# A minibinder for a Clostridiaceae HEAT repeat protein

The target is a HEAT repeat domain-containing protein from a Clostridiaceae bacterium.

Target sequence: MFAVTVQKVEKWAQKKKINKLISKGLSSDNKEVRIAAISALGKCGDESAMHQLIGLLRDPDADIRCAVVEALGTMANPRSLEFVKQAMNNESDEKVREKAKWAVNQIREKIAKIEKE

Starting binder: SQKEIVEEQIKVMEELMDKLENLPKPTKGHLYREASKFEYQQYLLPKDSKAYKESKKLLSYLEKLLKTPFDRKKTYKTAKKVKKEAKKLRKKVN

Predicted complex (target, then binder):
Amino acid sequence: MFAVTVQKVEKWAQKKKINKLISKGLSSDNKEVRIAAISALGKCGDESAMHQLIGLLRDPDADIRCAVVEALGTMANPRSLEFVKQAMNNESDEKVREKAKWAVNQIREKIAKIEKE
Amino acid sequence: SQKEIVEEQIKVMEELMDKLENLPKPTKGHLYREASKFEYQQYLLPKDSKAYKESKKLLSYLEKLLKTPFDRKKTYKTAKKVKKEAKKLRKKVN
Repeated sequence: MFAVTVQKVEKWAQKKKINKLISKGLSSDNKEVRIAAISALGKCGDESAMHQLIGLLRDPDADIRCAVVEALGTMANPRSLEFVKQAMNNESDEKVREKAKWAVNQIREKIAKIEKE
Repeated sequence: SQKEIVEEQIKVMEELMDKLENLPKPTKGHLYREASKFEYQQYLLPKDSKAYKESKKLLSYLEKLLKTPFDRKKTYKTAKKVKKEAKKLRKKVN
């Protein structure tokens, strides 16, 4: 059985293979592969990707939680705002909490841009 | 409680509709912030509960407002319809 690599994840991201990012990237036993998939999903802006990332906000691994809040901040979908705020308020890891604060600000900035329209 | 979540969502919808009818209308950004809160609150509800079904209906009204081109005439028509439906829902809860 061949392991999923970061290089495969990056190719799937370039080809917008969102289903493979979710089914094979996020489910990987390799933390670096999971983080790469999380980052790729944040950049795609797809609503299904947002829901997958929201589901990972409570991951037991702080590195995964940090990648998830960063990805949600990069995506900046307004619908994720309250989920990221609650993650920030409930987060025990200082690094993750600071990244969640950054993500909240990114989403707020996106909302401010929408209000100017 | 589940009923408290839905009652809060109904109150928020009534306040938003009042703003659309009597005060400067809420911005799309304001609607997005409330929709995000509703979706989070819905996440806390058991999917097979009456409260989940009611919350889902209330969220759909916010989504409709977000999808409508934001001009005064269409916004007023949508707001009047939503207010009427919210009154029906309030009677059901009481």

Every structure described here, like every gain, loss or lack of change, is a computational estimate rather than a measurement.

## Helix 2 opposite the target's Arg79

The first round, E39K, is predicted to weaken binding greatly. Glu39, in the binder's helix 2, forms a salt bridge with target Arg79 and rests against target Phe83. With lysine there, the complex cannot be modelled with confidence. The likely cause is that an attraction to the arginine becomes a repulsion.

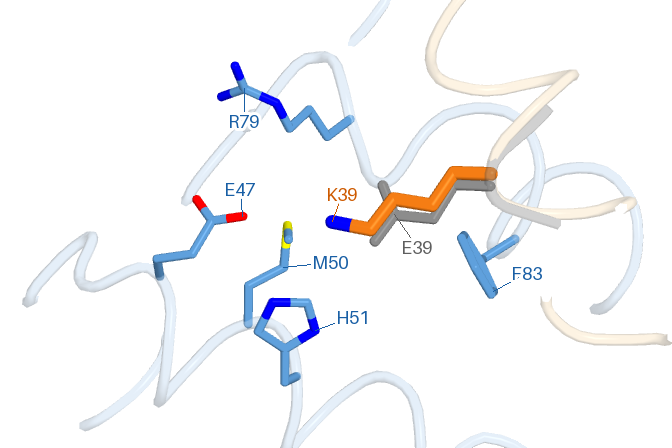
E39K near target Glu47, Met50, His51, Arg79 and Phe83, with the old side chain in gray, the new one in orange and target residues in blue. Here and below, any dashes link polar atoms that lie close in one sampled model; the text counts only contacts that most of the models share.

A35K brings a large predicted loss. Binder Ala35, one helical turn earlier, only grazes target Arg79, and the lysine variant has no reliable bound structure. A long, positive side chain may both crowd and repel the arginine. The starting design remains the incumbent.

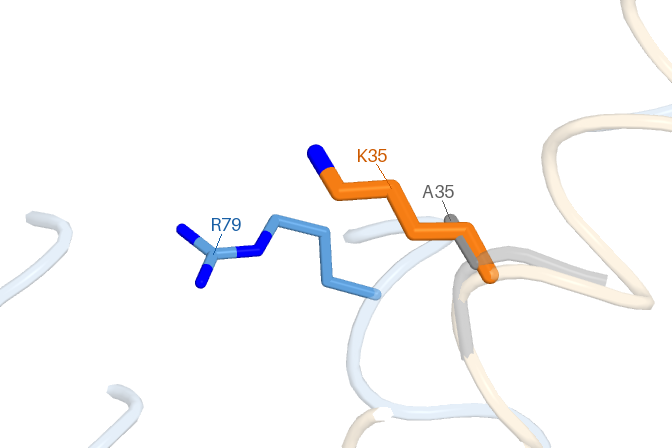
A35K beside target Arg79.

## Outlying positions and the first turns of helix 2

D71S is predicted to strengthen binding, and this variant becomes the incumbent. Position 71 lies in a binder loop, where neither aspartate nor serine keeps up any contact with the target. The swap removes a negative charge, but the contacts do not explain the gain.

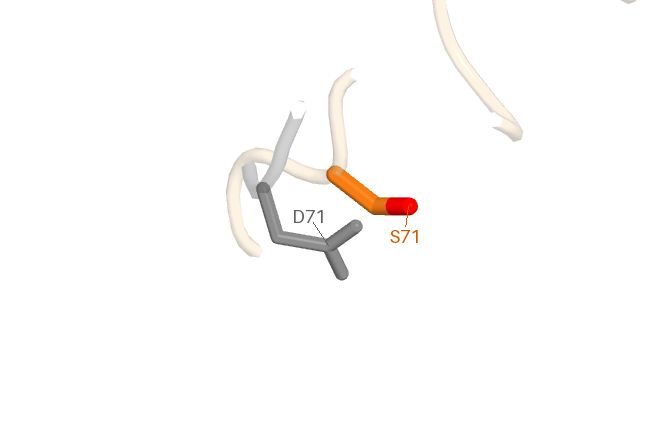
D71S, with the old binder overlaid on the new pose and no target residue near enough to draw.

With K11E, the design is predicted to bind worse, so Lys11 stays. Neither side chain at this helix 1 position engages the target. Elsewhere, binder Thr27 gains a hydrogen bond to target Glu115, while binder Arg33 loses contact with target Ile111. Any effect of the charge reversal is presumably indirect.

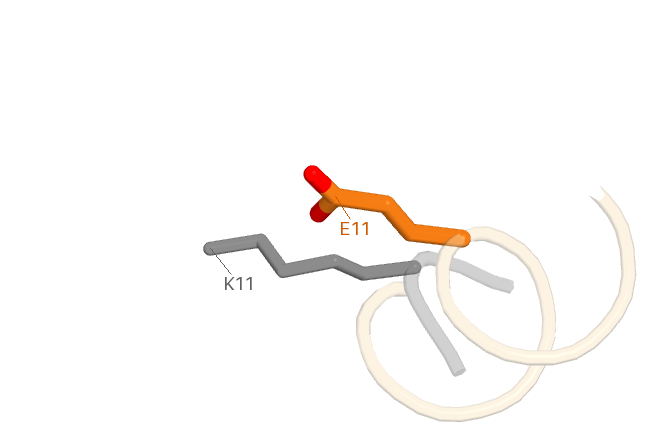
K11E, with the old binder superimposed on the new pose and no target residue in range.

The next swap, G29A, is predicted to diminish binding and is dropped. Gly29, early in the binder's helix 2, skims target Ile111, Ile114 and Glu115. Alanine presses against Glu115, and binder Arg33 loses its salt bridge to that same glutamate. Although alanine usually favors a helix more than glycine does, the approach here may be too close for even a methyl group.

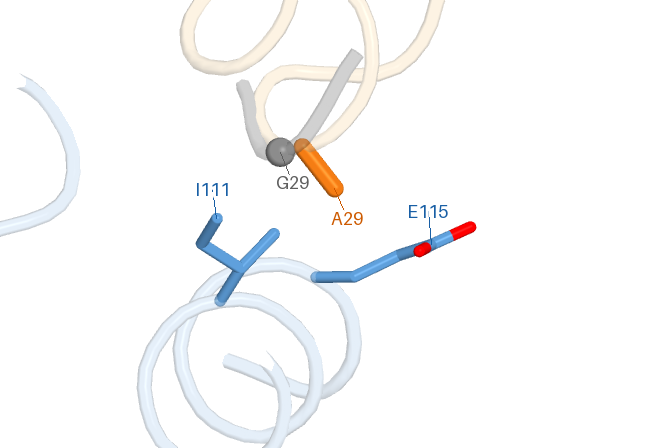
G29A next to target Ile111 and Glu115.

A predicted loss follows from K28A, leaving the incumbent unchanged. Lysine and alanine at this helix 2 position both make only glancing contact with target Ile114, so the contacts offer little explanation. Lysine's positive charge may suit the acidic end of the target, which includes Glu115 and Glu117.

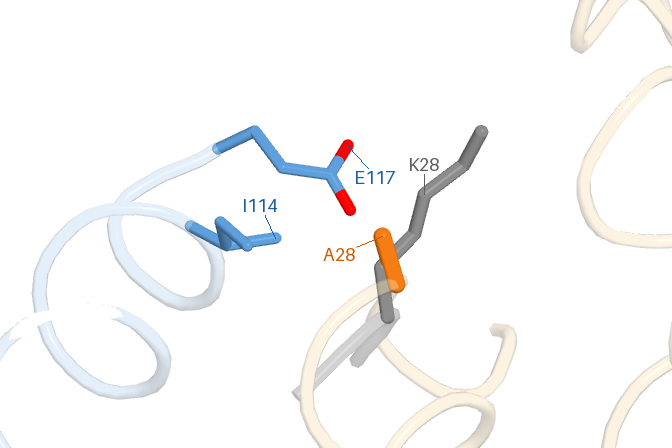
K28A with target Ile114 and Glu117.

E34Y is predicted to boost binding and joins D71S in the incumbent. Position 34 is in helix 2, but neither glutamate nor tyrosine makes lasting contact with the target. The new contact appears in helix 3, where binder Leu66 now lies against target Arg79. Replacing a charge with an aromatic ring may adjust how the binder's helices sit together, bringing the leucine within reach.

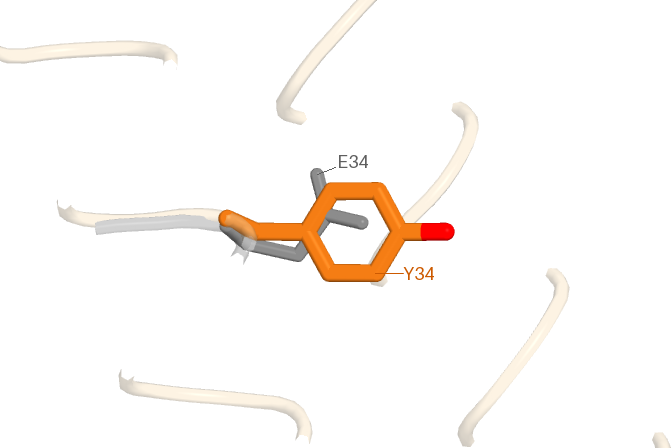
E34Y, with no target residue close enough to be shown.

## The middle of helix 2

K37Y is predicted to bind much worse, and Lys37 is kept. The binder's lysine lies against target Glu82, which tyrosine hardly reaches. Binder Tyr43 also loses contact with target Ile54, and binder Glu63 stops packing against target Arg79, though it escapes the like charge of target Glu47. A flexible, positive side chain probably suits Glu82 better than a rigid, neutral ring, and the wider changes suggest that the binder shifts.

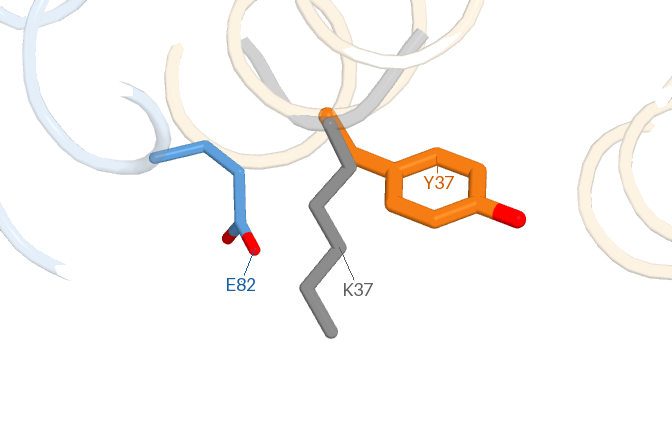
K37Y opposite target Glu82.

For E39P, the predicted loss is large. In the incumbent, binder Glu39 hydrogen bonds to target His51 as well as pairing with Arg79 and touching Phe83. The proline variant gives no dependable model of the complex and is discarded. Proline cannot replace the carboxylate's polar interactions, and its lack of a backbone NH may also distort helix 2.

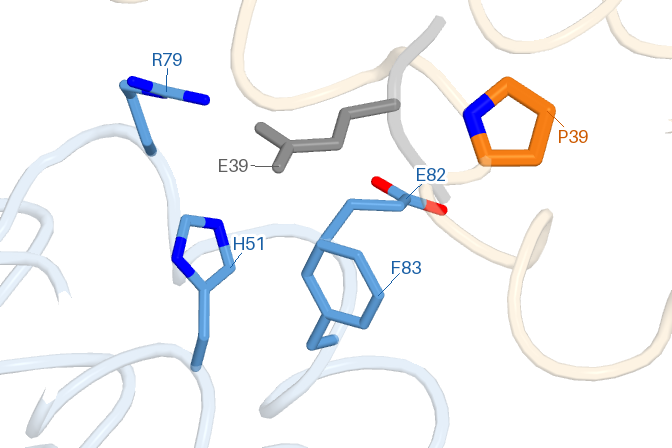
E39P, laid onto the earlier design's pose, with target His51, Arg79, Glu82 and Phe83.

E39Y is predicted to weaken binding sharply, so the glutamate stays. Tyrosine still touches target Phe83, and it packs against and hydrogen bonds to target Arg79, but the salt bridge and the bond to His51 are gone. Binder Tyr32 loses contact with Arg79, and binder Ser36 gives up its hydrogen bonds to the target backbone at Arg79 and Leu81, merely resting against Leu81 instead. Taken together, lysine, proline and tyrosine suggest that this site needs a negative charge, for which a neutral hydrogen bond is a poor substitute.

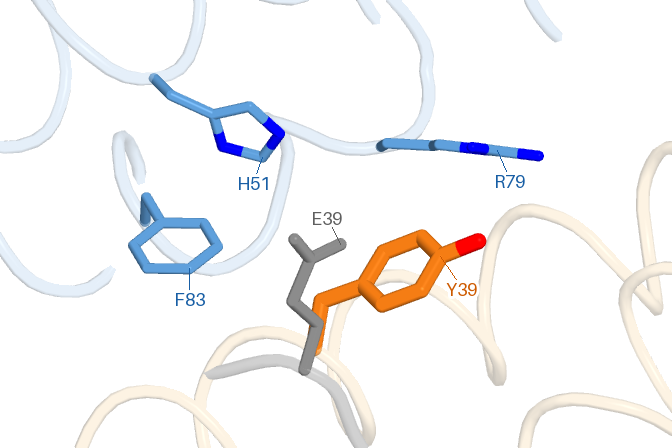
E39Y among target His51, Arg79 and Phe83.

Q41L yields a predicted gain and is carried forward. Neither glutamine nor leucine at this helix 2 position holds a contact with the target. Binder Lys28 now settles against target Ile114, while binder Tyr32 loses contact with target Arg79 and binder Arg33 with target Ile111. These mixed changes give no clear cause, though leucine is hydrophobic and favors helices, and so might steady the binder's fold.

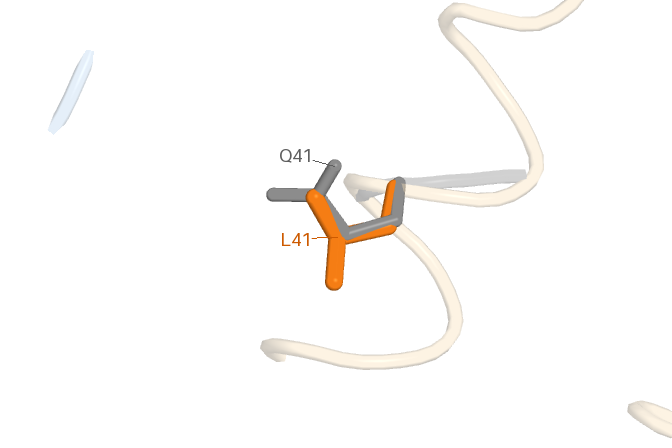
Q41L, with no target residue near enough to appear.

## The interface rim and helix 3

R33E is predicted to leave binding about the same, and the incumbent retains arginine. In this design, Arg33 of helix 2 only brushes target Leu81 and Ile111, whereas glutamate packs against Leu81. Tolerance of a full charge reversal suggests that the arginine's charge now contributes little, despite its salt bridge in the starting design.

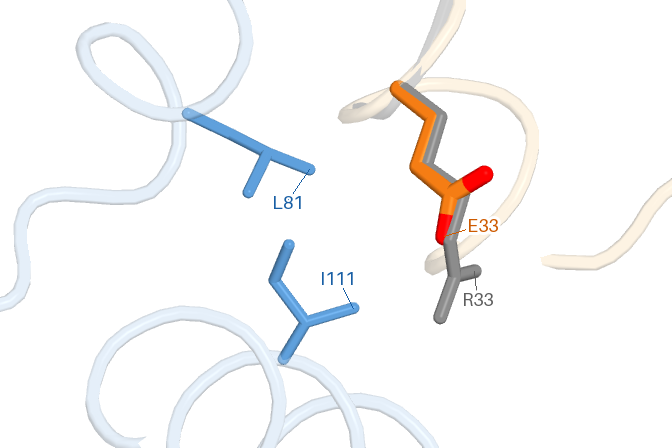
R33E near target Leu81 and Ile111.

No appreciable change in binding is predicted for S55V, which is not adopted. Position 55 lies in the binder's helix 3 and has no sustained contact with the target as either serine or valine. The added hydrophobic surface apparently finds nothing on the target to cover.

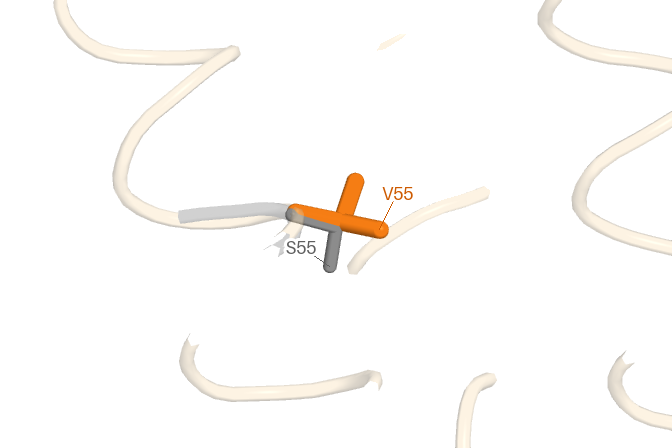
S55V, with no target residue within drawing distance.

## Helix 2 along the target's Arg79 to Phe83

S36D is predicted to diminish binding severely and is set aside. Binder Ser36 touches target Arg79 and hydrogen bonds to the backbone of Arg79, Leu81 and Glu82. Aspartate packs against these residues but keeps only the bond to Glu82, whose negative charge is now close to its own. Binder Thr27 loses its hold on target Glu115, binder Leu66 leaves Arg79, and binder Arg33 moves against Leu81 and near the like-charged target Lys85. Serine's small hydroxyl can both donate and accept hydrogen bonds, and it probably fits this niche as a larger carboxylate cannot.

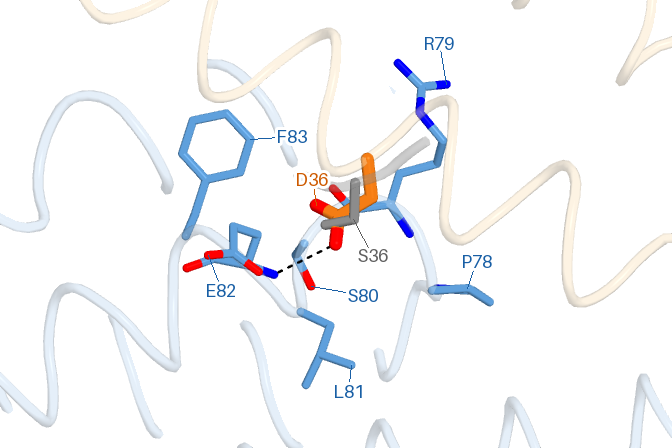
S36D against target Pro78, Arg79, Ser80, Leu81, Glu82 and Phe83.

The K37I variant is predicted to bind worse and does not replace the incumbent. Isoleucine packs against target Glu82 just as the binder's lysine does, so contact alone seems insufficient. Both isoleucine and tyrosine remove the positive charge, which points to attraction to Glu82 as part of lysine's value.

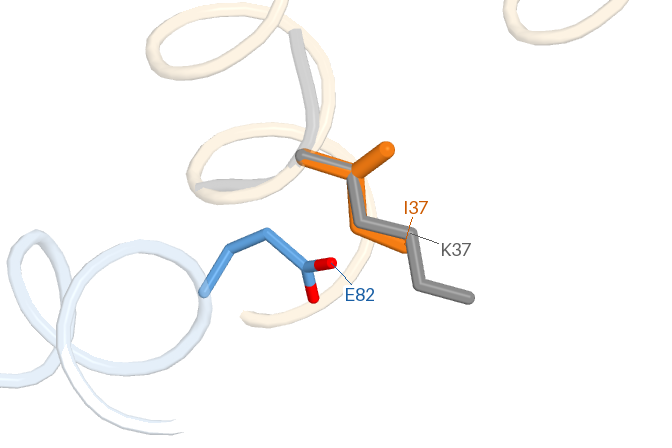
K37I facing target Glu82.

Y43K produces a large predicted loss, and Tyr43 is retained. The tyrosine, farther along the binder's helix 2, lies against target Ile54 and Phe83. Lysine keeps only the Phe83 contact, and binder Glu39 loses its hydrogen bond to target His51, although binder Arg33 regains contact with target Ile111. A broad ring probably covers this hydrophobic patch better than a slim, charged chain.

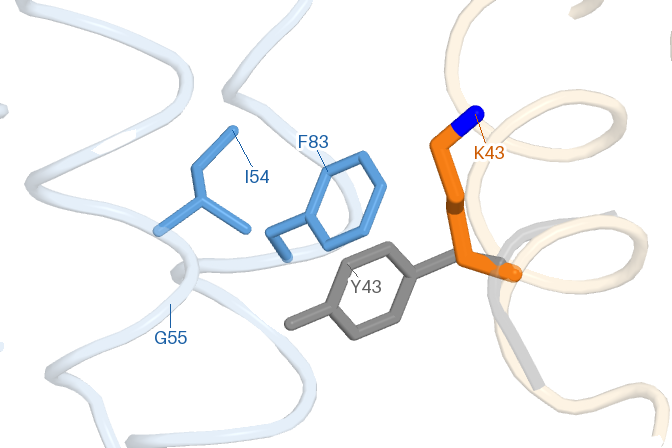
Y43K with target Ile54, Gly55 and Phe83.

## The resulting complex

The best design overall carries D71S, E34Y and Q41L. It is predicted to bind far better than the starting design, and its interface is modelled with confidence, yet none of the swapped residues makes steady contact with the target.

Final binder: SQKEIVEEQIKVMEELMDKLENLPKPTKGHLYRYASKFEYLQYLLPKDSKAYKESKKLLSYLEKLLKTPFSRKKTYKTAKKVKKEAKKLRKKVN

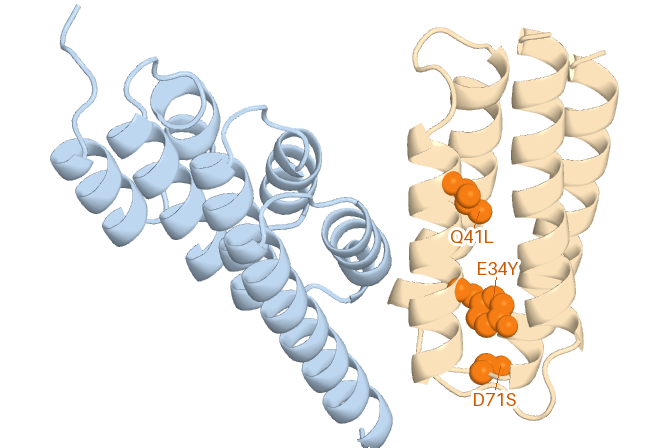
The whole final complex, with the target in pale blue, the binder in pale orange and side chains that differ from the start as orange spheres.

## What the target wants from a binder

The predictions favor keeping the contact face of helix 2 intact. They call for a small hydroxyl at binder position 36 to meet the target backbone, and a flexible positive residue at 37 beside target Glu82. Position 39 is best served by a carboxylate that reaches target Arg79 and His51, and 43 by an aromatic ring over target Ile54 and Phe83. Near target Ile114 and Glu115, lysine at 28 and glycine at 29 are each preferred to alanine.

Other modelled contacts are never varied, so their side-chain preferences remain open. Binder Thr27 meets target Glu115, binder Tyr32 covers target Pro78 and Ile114, and binder Tyr40 lies over target Glu82, Phe83 and Gln86. From helix 3, binder Glu63 and Leu66 flank target Arg79.

The predictions disfavor lysine at 35, 39 or 43, aspartate at 36, neutral replacements at 37 or 39, and glutamate at 11. They tolerate the swaps tried at 33 and 55, and favor tyrosine at 34, leucine at 41 and serine at 71, all outside the direct contact surface.